A minibinder against an Anaerocolumna protein of unknown function

The binder covers a mixed surface: the side of a helix, a neighbouring strand, and a further strand flanked by acidic loops. The target is an Anaerocolumna DUF (domain of unknown function) protein, possibly just one domain of it, and the binder is a 63-residue helical miniprotein. All structures here are computed rather than measured, as is every verdict on whether binding rises, falls or holds.

Target: MKEEIGFKELEKNIETTIYEGILKLGYNPDEALSIYYDLDLLNYLLQKDFIHNIQCLDHLQEFITYVNPRLYNIDILLEKGRFKFTVPKEGIAYIYKENQNNNFLTELIKLVKTHNFTLEDVLAVFGHYSNEFVCEEMNNSEFQYVIYFKDSNIDKFKYCFSFDEMGGYYHRLLDYSFNRIMEE

Starting binder: MTKKELIREIRKFFYRYGGYAAELLSGLNLDEYDEEELEEILEAFQTVTDTEEFMETLAAILQ

A model of the two together, with the target as the first chain:
Amino acid sequence: MKEEIGFKELEKNIETTIYEGILKLGYNPDEALSIYYDLDLLNYLLQKDFIHNIQCLDHLQEFITYVNPRLYNIDILLEKGRFKFTVPKEGIAYIYKENQNNNFLTELIKLVKTHNFTLEDVLAVFGHYSNEFVCEEMNNSEFQYVIYFKDSNIDKFKYCFSFDEMGGYYHRLLDYSFNRIMEE
Amino acid sequence: MTKKELIREIRKFFYRYGGYAAELLSGLNLDEYDEEELEEILEAFQTVTDTEEFMETLAAILQ
Repeated sequence: MKEEIGFKELEKNIETTIYEGILKLGYNPDEALSIYYDLDLLNYLLQKDFIHNIQCLDHLQEFITYVNPRLYNIDILLEKGRFKFTVPKEGIAYIYKENQNNNFLTELIKLVKTHNFTLEDVLAVFGHYSNEFVCEEMNNSEFQYVIYFKDSNIDKFKYCFSFDEMGGYYHRLLDYSFNRIMEE
Repeated sequence: MTKKELIREIRKFFYRYGGYAAELLSGLNLDEYDEEELEEILEAFQTVTDTEEFMETLAAILQ
């Protein structure tokens, strides 16, 4: 069903984002975590065109039921035009355990936490998982490089990197978000 | 610096120490702040050298 496709995409985004956060910030098994989404991103993920936040919030009541077997009873509140999704500690535990096989993201984050990594180091990490990844120089001032796998089944995100005197940093983006940045 | 430029500079700390997840998880909405407030936020982050200091500074801003 078409609504189930949107729900799967939203759930996957929540799980990957929280897992990335756990890898960077540390796992605390006693804490719930919250993620904030705006309406435009939710419409993109859900494949909807809601105009008013309350229409989306009503629809998301079905999403709560959809994810309950995996993320437990999530809470969704509208705060100042943003949607606050709170995943209880049991759902966080599920995310942490279920994503242990995401070896690429785990390896990438271990590298970037070293502070002084280079572009060559990043390319080596991508190369461990595929010979068919892209690395392109960017024509904007925010990021120097975009790197991604040609095979989206490995990982579907675009990773924008920059390197300055303090070291390297990156931002992980859906195509939707990347295209918005490139439009400036 | 313009508001847009200030937000961009602040986001570099999120990208370096917390990434996309930290911005989403923190609930910090930079658009709600004026230029003077953003300048104070940027100044607070400029002494950060690791993720622990980043999270401490972020928590202080959110109080």

Each step makes replacements in the incumbent, the best binder so far.

1. We begin with aspartate in place of Tyr20, a loop residue resting on target His171. The binder is predicted to engage the target less tightly than the starting design does. Asp20 hydrogen-bonds to target His171 and the Arg172 backbone, but lies close to target Glu20, and repulsion probably outweighs those bonds.

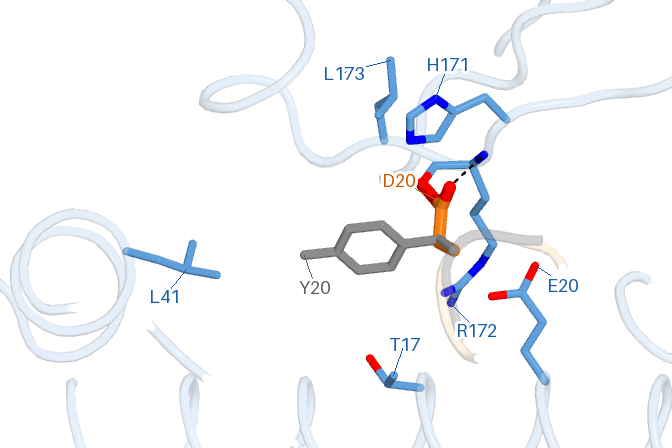
Aspartate at binder position 20 with target Glu20, His171 and Arg172; close-ups show old side chains gray, new ones orange and target residues blue. Each close-up shows one of several predicted models, with close polar atoms joined by dashes; only those that persist from model to model count as bonds in the text.

2. Lysine goes in place of Tyr15 and tryptophan in place of Tyr20. Both tyrosines touch target His171; Tyr15 also contacts target Phe143 and Tyr169 and hydrogen-bonds to Glu142 and Lys24. The modelled interaction is weaker than the incumbent's. Lys15 retains only the Tyr169 and His171 contacts, and Trp20 adds nothing, so losing the well-connected Tyr15 is a plausible cause.

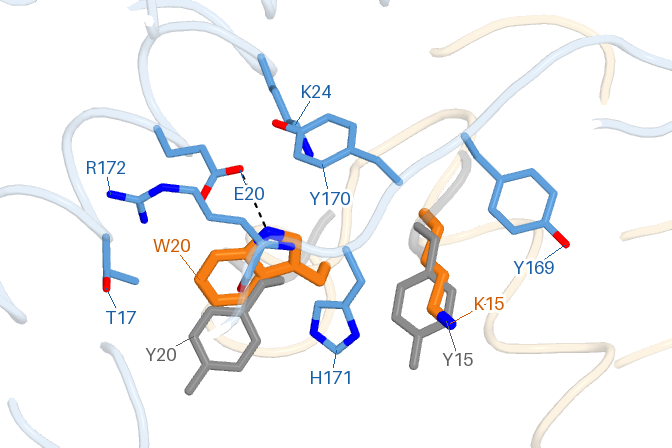
Lys15 and Trp20 of the binder with target Lys24, Tyr169 and His171.

3. Glutamine goes in place of Leu24, which touches target Thr17 and Ile35 and pairs backbones with Tyr36, and lysine in place of Met55, which lies against target Leu25. This variant is predicted to bind better and becomes the incumbent. Both new side chains keep hydrophobic contact while hydrogen-bonding to target backbone, Gln24 at Tyr36 and Lys55 at Leu25. Polar tips on aliphatic stems seem to suit these sites, though either replacement could be responsible.

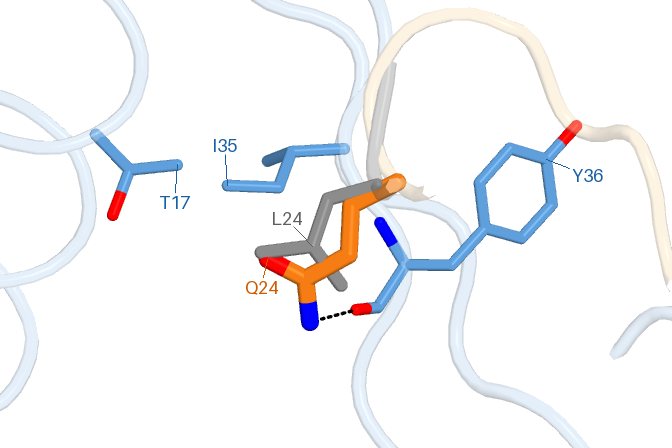
Glutamine at binder position 24 with target Thr17, Ile35 and Tyr36.

4. Next come lysine in place of Arg8, phenylalanine in place of Ala21, isoleucine in place of Gln24 and glutamate in place of Lys55. The old residues contact target Glu142, Thr17, Ile35/Tyr36 and Leu25, respectively. Predicted engagement is looser than the incumbent's. Ile24 shifts toward target Tyr37 and Leu41, Phe21 finds little to touch, and binder Arg11 takes over the Glu142 salt bridge. Losing the hydrogen bonds from positions 24 and 55 may be the main cost.

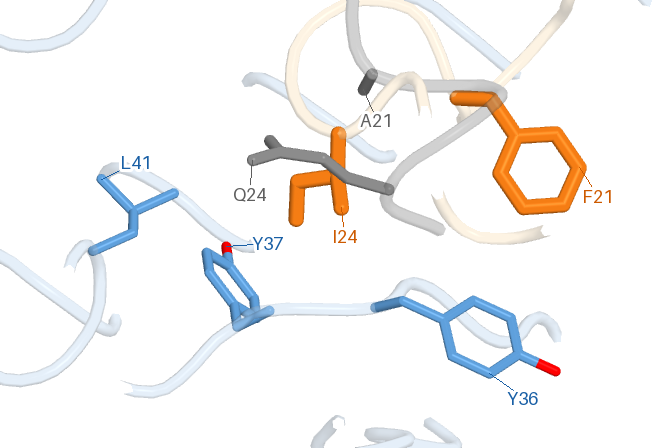
Ile24 and Phe21 with target Tyr36, Tyr37 and Leu41, the old binder laid onto the new pose.

5. Phenylalanine goes in place of Arg16, which forms a salt bridge with target Asp164, hydrogen-bonds to Lys24 and the Gly167 backbone, and lies along Met166 and Tyr169. The computed interaction is weaker than the incumbent's. The ring keeps the packing and reaches target His115, but the polar bonds are gone, suggesting that this site needs arginine's charged head as well as its stem.

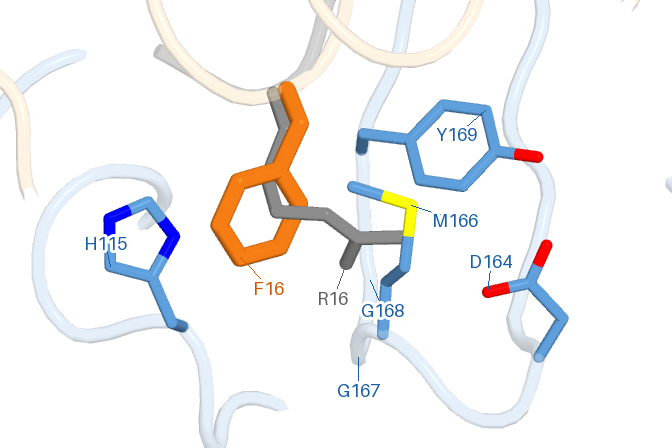
Phenylalanine at binder position 16 with target Asp164, Met166, Gly167 and Tyr169.

6. Methionine goes in place of both Lys12 and Gln24, histidine in place of Gly19 and tryptophan in place of Leu25. Lys12 touches target Tyr169, Gln24 holds Ile35 and Tyr36, Gly19 grazes Glu20 and Lys24, and binder Leu25 meets Ile35. The variant is predicted to bind worse. Trp25 spreads onto the target helix and His19 bonds to target Thr17, while position 24 leaves Ile35 and binder Arg16 loses its Gly167 bond. The added bulk may unsettle existing contacts.

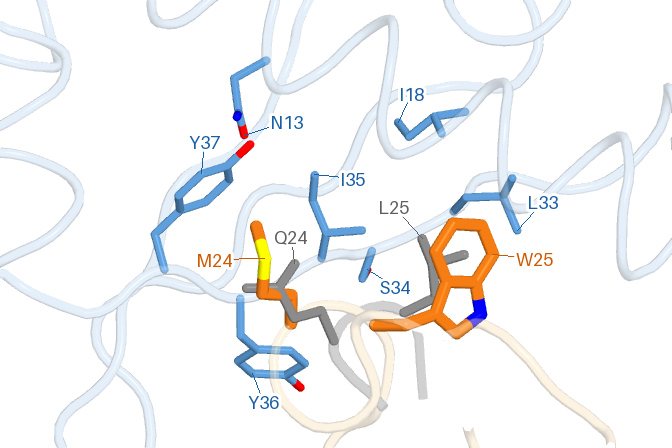
Met24 and Trp25 of the binder with target Ile18, Ile35, Tyr36 and Tyr37.

7. Methionine goes in place of Lys12, beside target Tyr169, and arginine in place of Tyr20, which in the incumbent touches target Thr17, His171 and Arg172. The binder is expected to engage less tightly than the incumbent. Met12 preserves its contact, but Arg20 only brushes the surface, perhaps deterred by target Arg172, and binder Arg16 slips from target Met166 and Gly167.

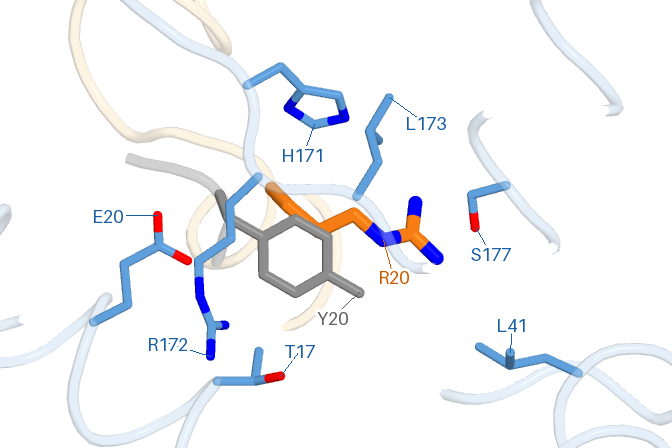
Arginine at binder position 20 with target His171, Arg172 and Leu173.

8. Glutamate goes in place of each of Arg8, Gly18 and Lys55, and leucine in place of Lys12. Arg8 pairs with target Glu142, Gly18 skims Lys24 and Leu25, Lys55 bonds to Leu25, and Lys12 touches Tyr169. The predicted interaction is far weaker than the incumbent's. No reliable pose emerges to explain this, though reversing the charge opposite target Glu142 is an obvious suspect.

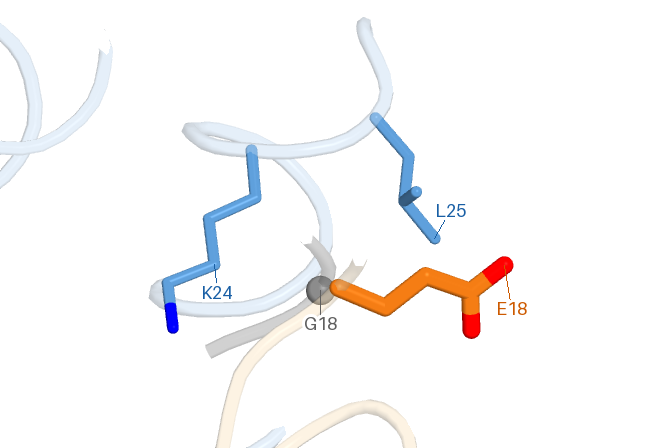
Glutamate at binder position 18 with target Lys24 and Leu25.

9. Histidine goes in place of Gln24, glutamine in place of Thr51, and glutamate in place of both Gln46 and Lys55. Gln24 holds target Ile35 and Tyr36, Thr51 and Lys55 touch target Leu25, and Gln46 has no lasting partner. The variant is predicted to bind far worse. His24 keeps glutamine's contacts and Gln51 bonds to the target Lys24 backbone, but positions 51, 54 and 55 all loosen from target Leu25. Uncovering that leucine probably contributes.

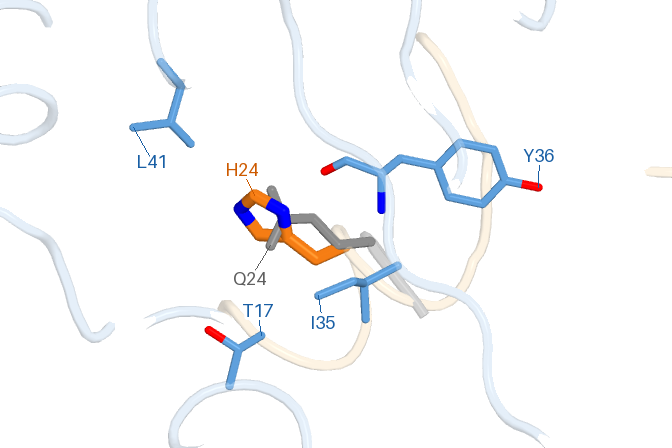
Histidine at binder position 24 with target Ile35 and Tyr36.

10. Serine goes in place of Tyr20, whose ring lies against target Thr17, His171 and Arg172. The binder is predicted to engage more tightly than the incumbent and succeeds it. Ser20 tucks against target Tyr170, His171 and Arg172, hydrogen-bonding to His171 and the Arg172 backbone. Aspartate makes those bonds too, so serine's advantage is probably making them without a negative charge beside target Glu20.

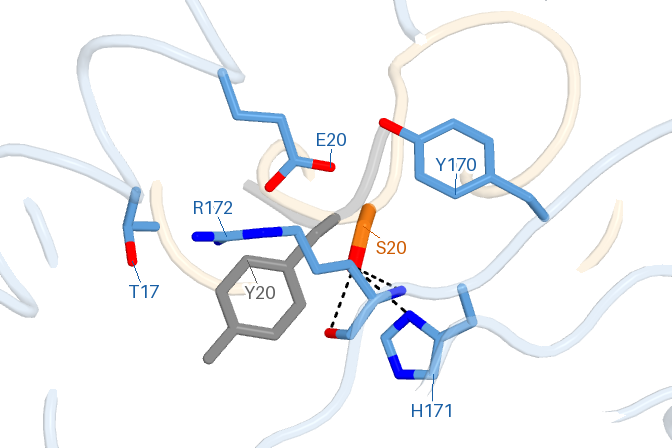
Serine at binder position 20 with target Glu20, Tyr170, His171 and Arg172.

11. Tyrosine goes in place of Phe13, leucine in place of Phe14, glycine in place of Ala21 and serine in place of Glu53. Only Ala21 has steady partners, target Thr17 and Glu20. The modelled interaction is stronger than the incumbent's, and all four are carried forward. Tyr13 reaches target Met166, binder Arg8 regains its Glu142 salt bridge, and Ser20 gives up its His171 bond while bonding to target Glu20. Glycine may let the loop settle, but no replacement can be credited alone.

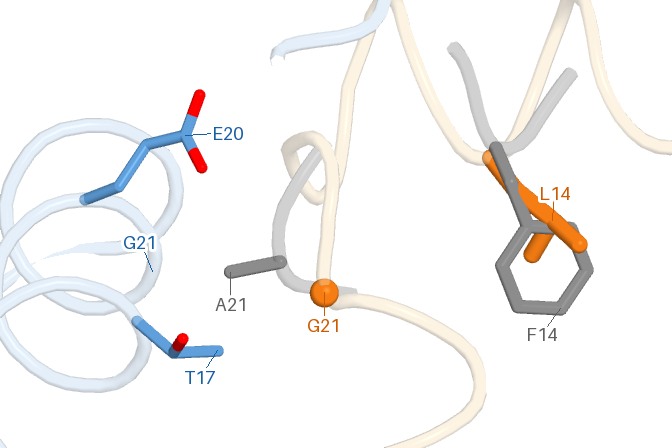
Gly21 and Leu14 of the binder with target Thr17, Glu20 and Gly21.

12. Valine goes in place of both Tyr17, which grazes target Lys24, Leu25 and Met166, and Leu25, which sits among target Thr17, Ile18 and Ile35. The variant is predicted to bind far worse. Val25 reaches only Ile35, and Val17 remains peripheral. The shorter side chain at 25 probably underfills the space between target helix and strand, although position 17 may share the blame.

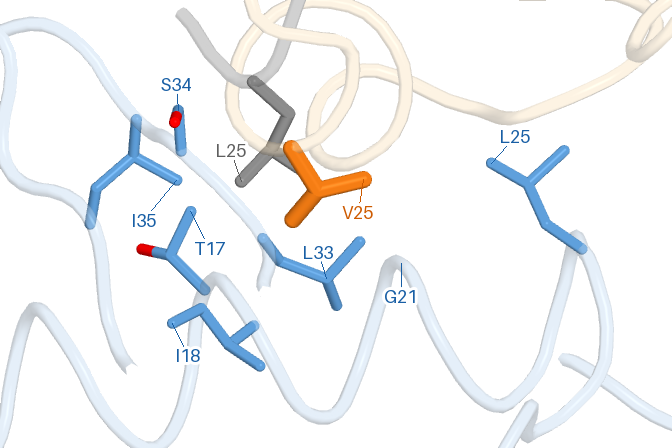
Valine at binder position 25 with target Thr17, Ile18 and Ile35.

13. Glutamine goes in place of Tyr13, which leans on target Met166. Predicted engagement is about as tight as the incumbent's, so tyrosine stays. Gln13 touches the same methionine, suggesting that this contact needs no aromatic ring.

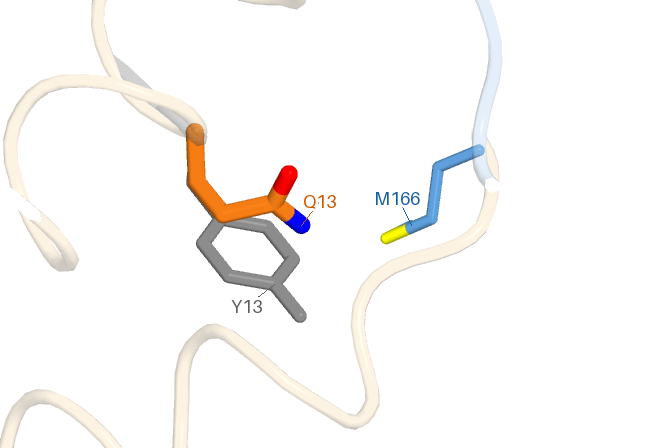
Glutamine at binder position 13 with target Met166.

14. Histidine goes in place of Arg8, the partner of target Glu142, and threonine in place of Tyr17, which skims target Lys24, Leu25 and Met166. The computed interaction is weaker than the incumbent's. Thr17 makes only glancing contact, and His8 touches Glu142 without a salt bridge, plausibly because it is shorter and mostly neutral. Trimming Tyr17 could also matter.

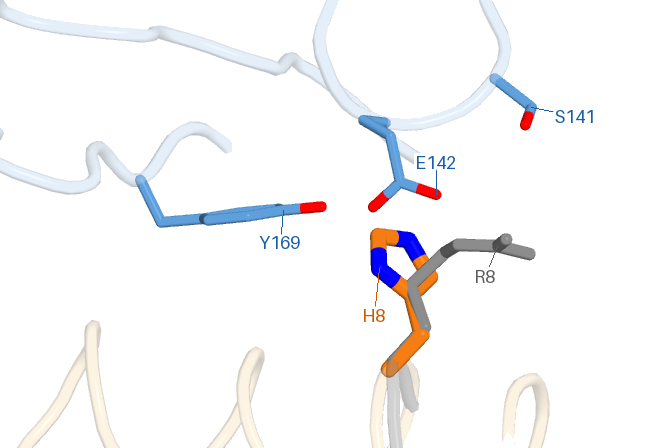
Histidine at binder position 8 with target Ser141, Glu142 and Tyr169.

15. Tryptophan goes in place of Tyr13, on target Met166, and aspartate in place of Asn29, which brushes target Arg82. The variant is predicted to bind about as well, and the incumbent stands. Trp13 stays on Met166 and Asp29 rests against Arg82 without a salt bridge, while binder Arg16 loses its Gly167 bond. Position 13 again looks tolerant.

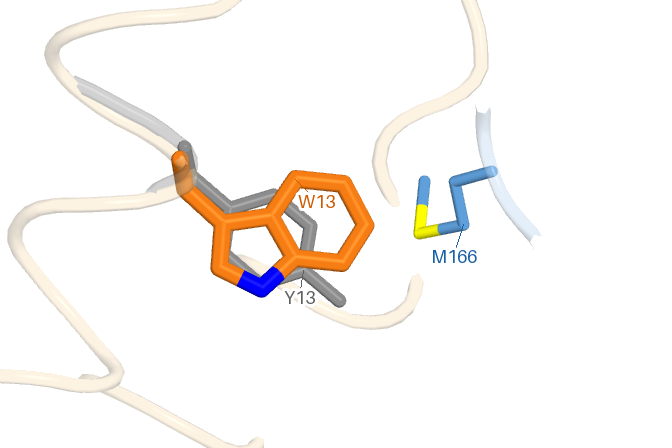
Tryptophan at binder position 13 with target Met166.

16. Phenylalanine goes in place of Tyr13, tyrosine in place of Ser20, leucine in place of Gln24 and aspartate in place of Glu40. Tyr13 touches target Met166, Ser20 bonds to Glu20 and Arg172, Gln24 bonds to Tyr36, and Glu40 has no steady partner. The binder is expected to engage far less tightly than the incumbent. Positions 20 and 24 lose their side-chain hydrogen bonds, and binder Leu25 withdraws from target Thr17 and Ile18. These two reversions probably undo earlier gains.

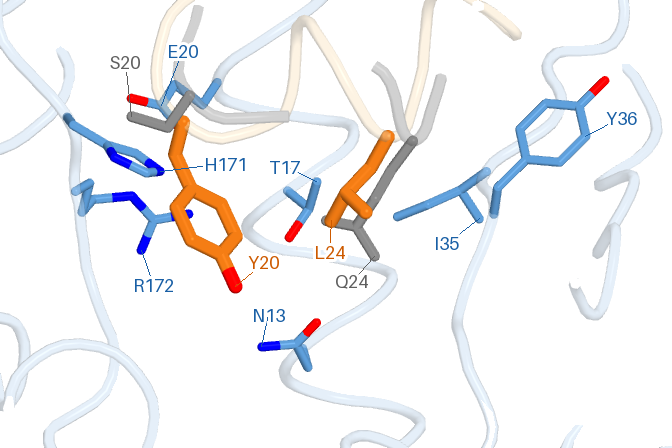
Tyr20 and Leu24 of the binder with target Glu20, Ile35, Tyr36 and Arg172.

17. Glutamate goes in place of Tyr15, lysine in place of Gln24, methionine in place of Leu25 and histidine in place of Phe54. Tyr15 contacts target Lys24, Tyr169 and His171, Gln24 and binder Leu25 flank target Ile35, and Phe54 covers target Leu25. The predicted interaction is far weaker than the incumbent's. The model gives no trustworthy pose, so we can only suspect that too many anchors are disturbed together.

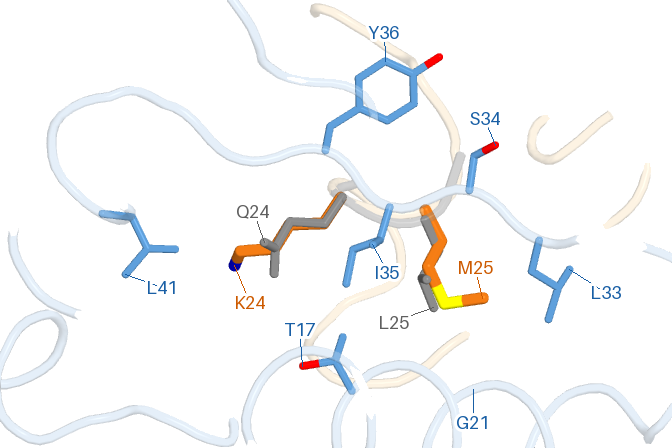
Lys24 and Met25 of the binder with target Thr17, Ile35 and Tyr36.

The best design is that of step 11, which includes the replacements from steps 3 and 10. It has a confidently modelled interface and is predicted to bind far better than the start.

Final binder: MTKKELIREIRKYLYRYGGSGAEQLSGLNLDEYDEEELEEILEAFQTVTDTESFKETLAAILQ

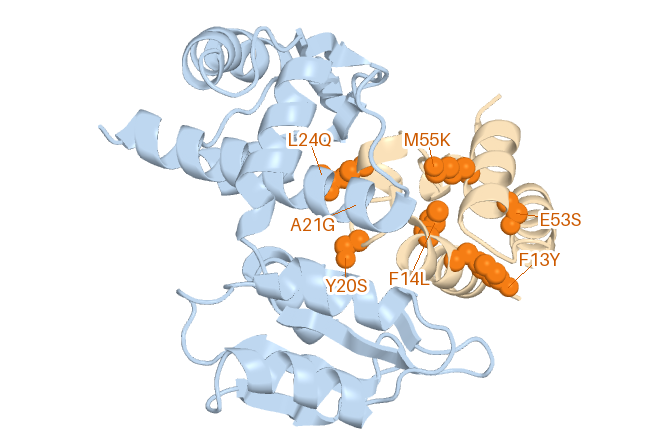
The final complex, target pale blue and binder pale orange, with side chains that differ from the start as orange spheres.

Against this target, the predictions favor arginines at binder positions 8 and 16, facing target Glu142 and Asp164, with Tyr15 against target Tyr169 and His171. Position 20 does best with a small, uncharged hydrogen-bonding side chain between target Glu20 and Arg172, as a lone serine replacement shows. Combined replacements point, less firmly, to glutamine at 24 for the target Tyr36 backbone, leucine at 25 between target Ile18 and Ile35, and Thr51, Phe54 and Lys55 around target Leu25. Position 13 accepts varied side chains against target Met166. The predictions disfavor charge or bulk at 20 and a hydrophobic ring in place of Arg16; glutamate at 55 and shrinking Tyr17 or binder Leu25 also look risky, though they appear only alongside other changes.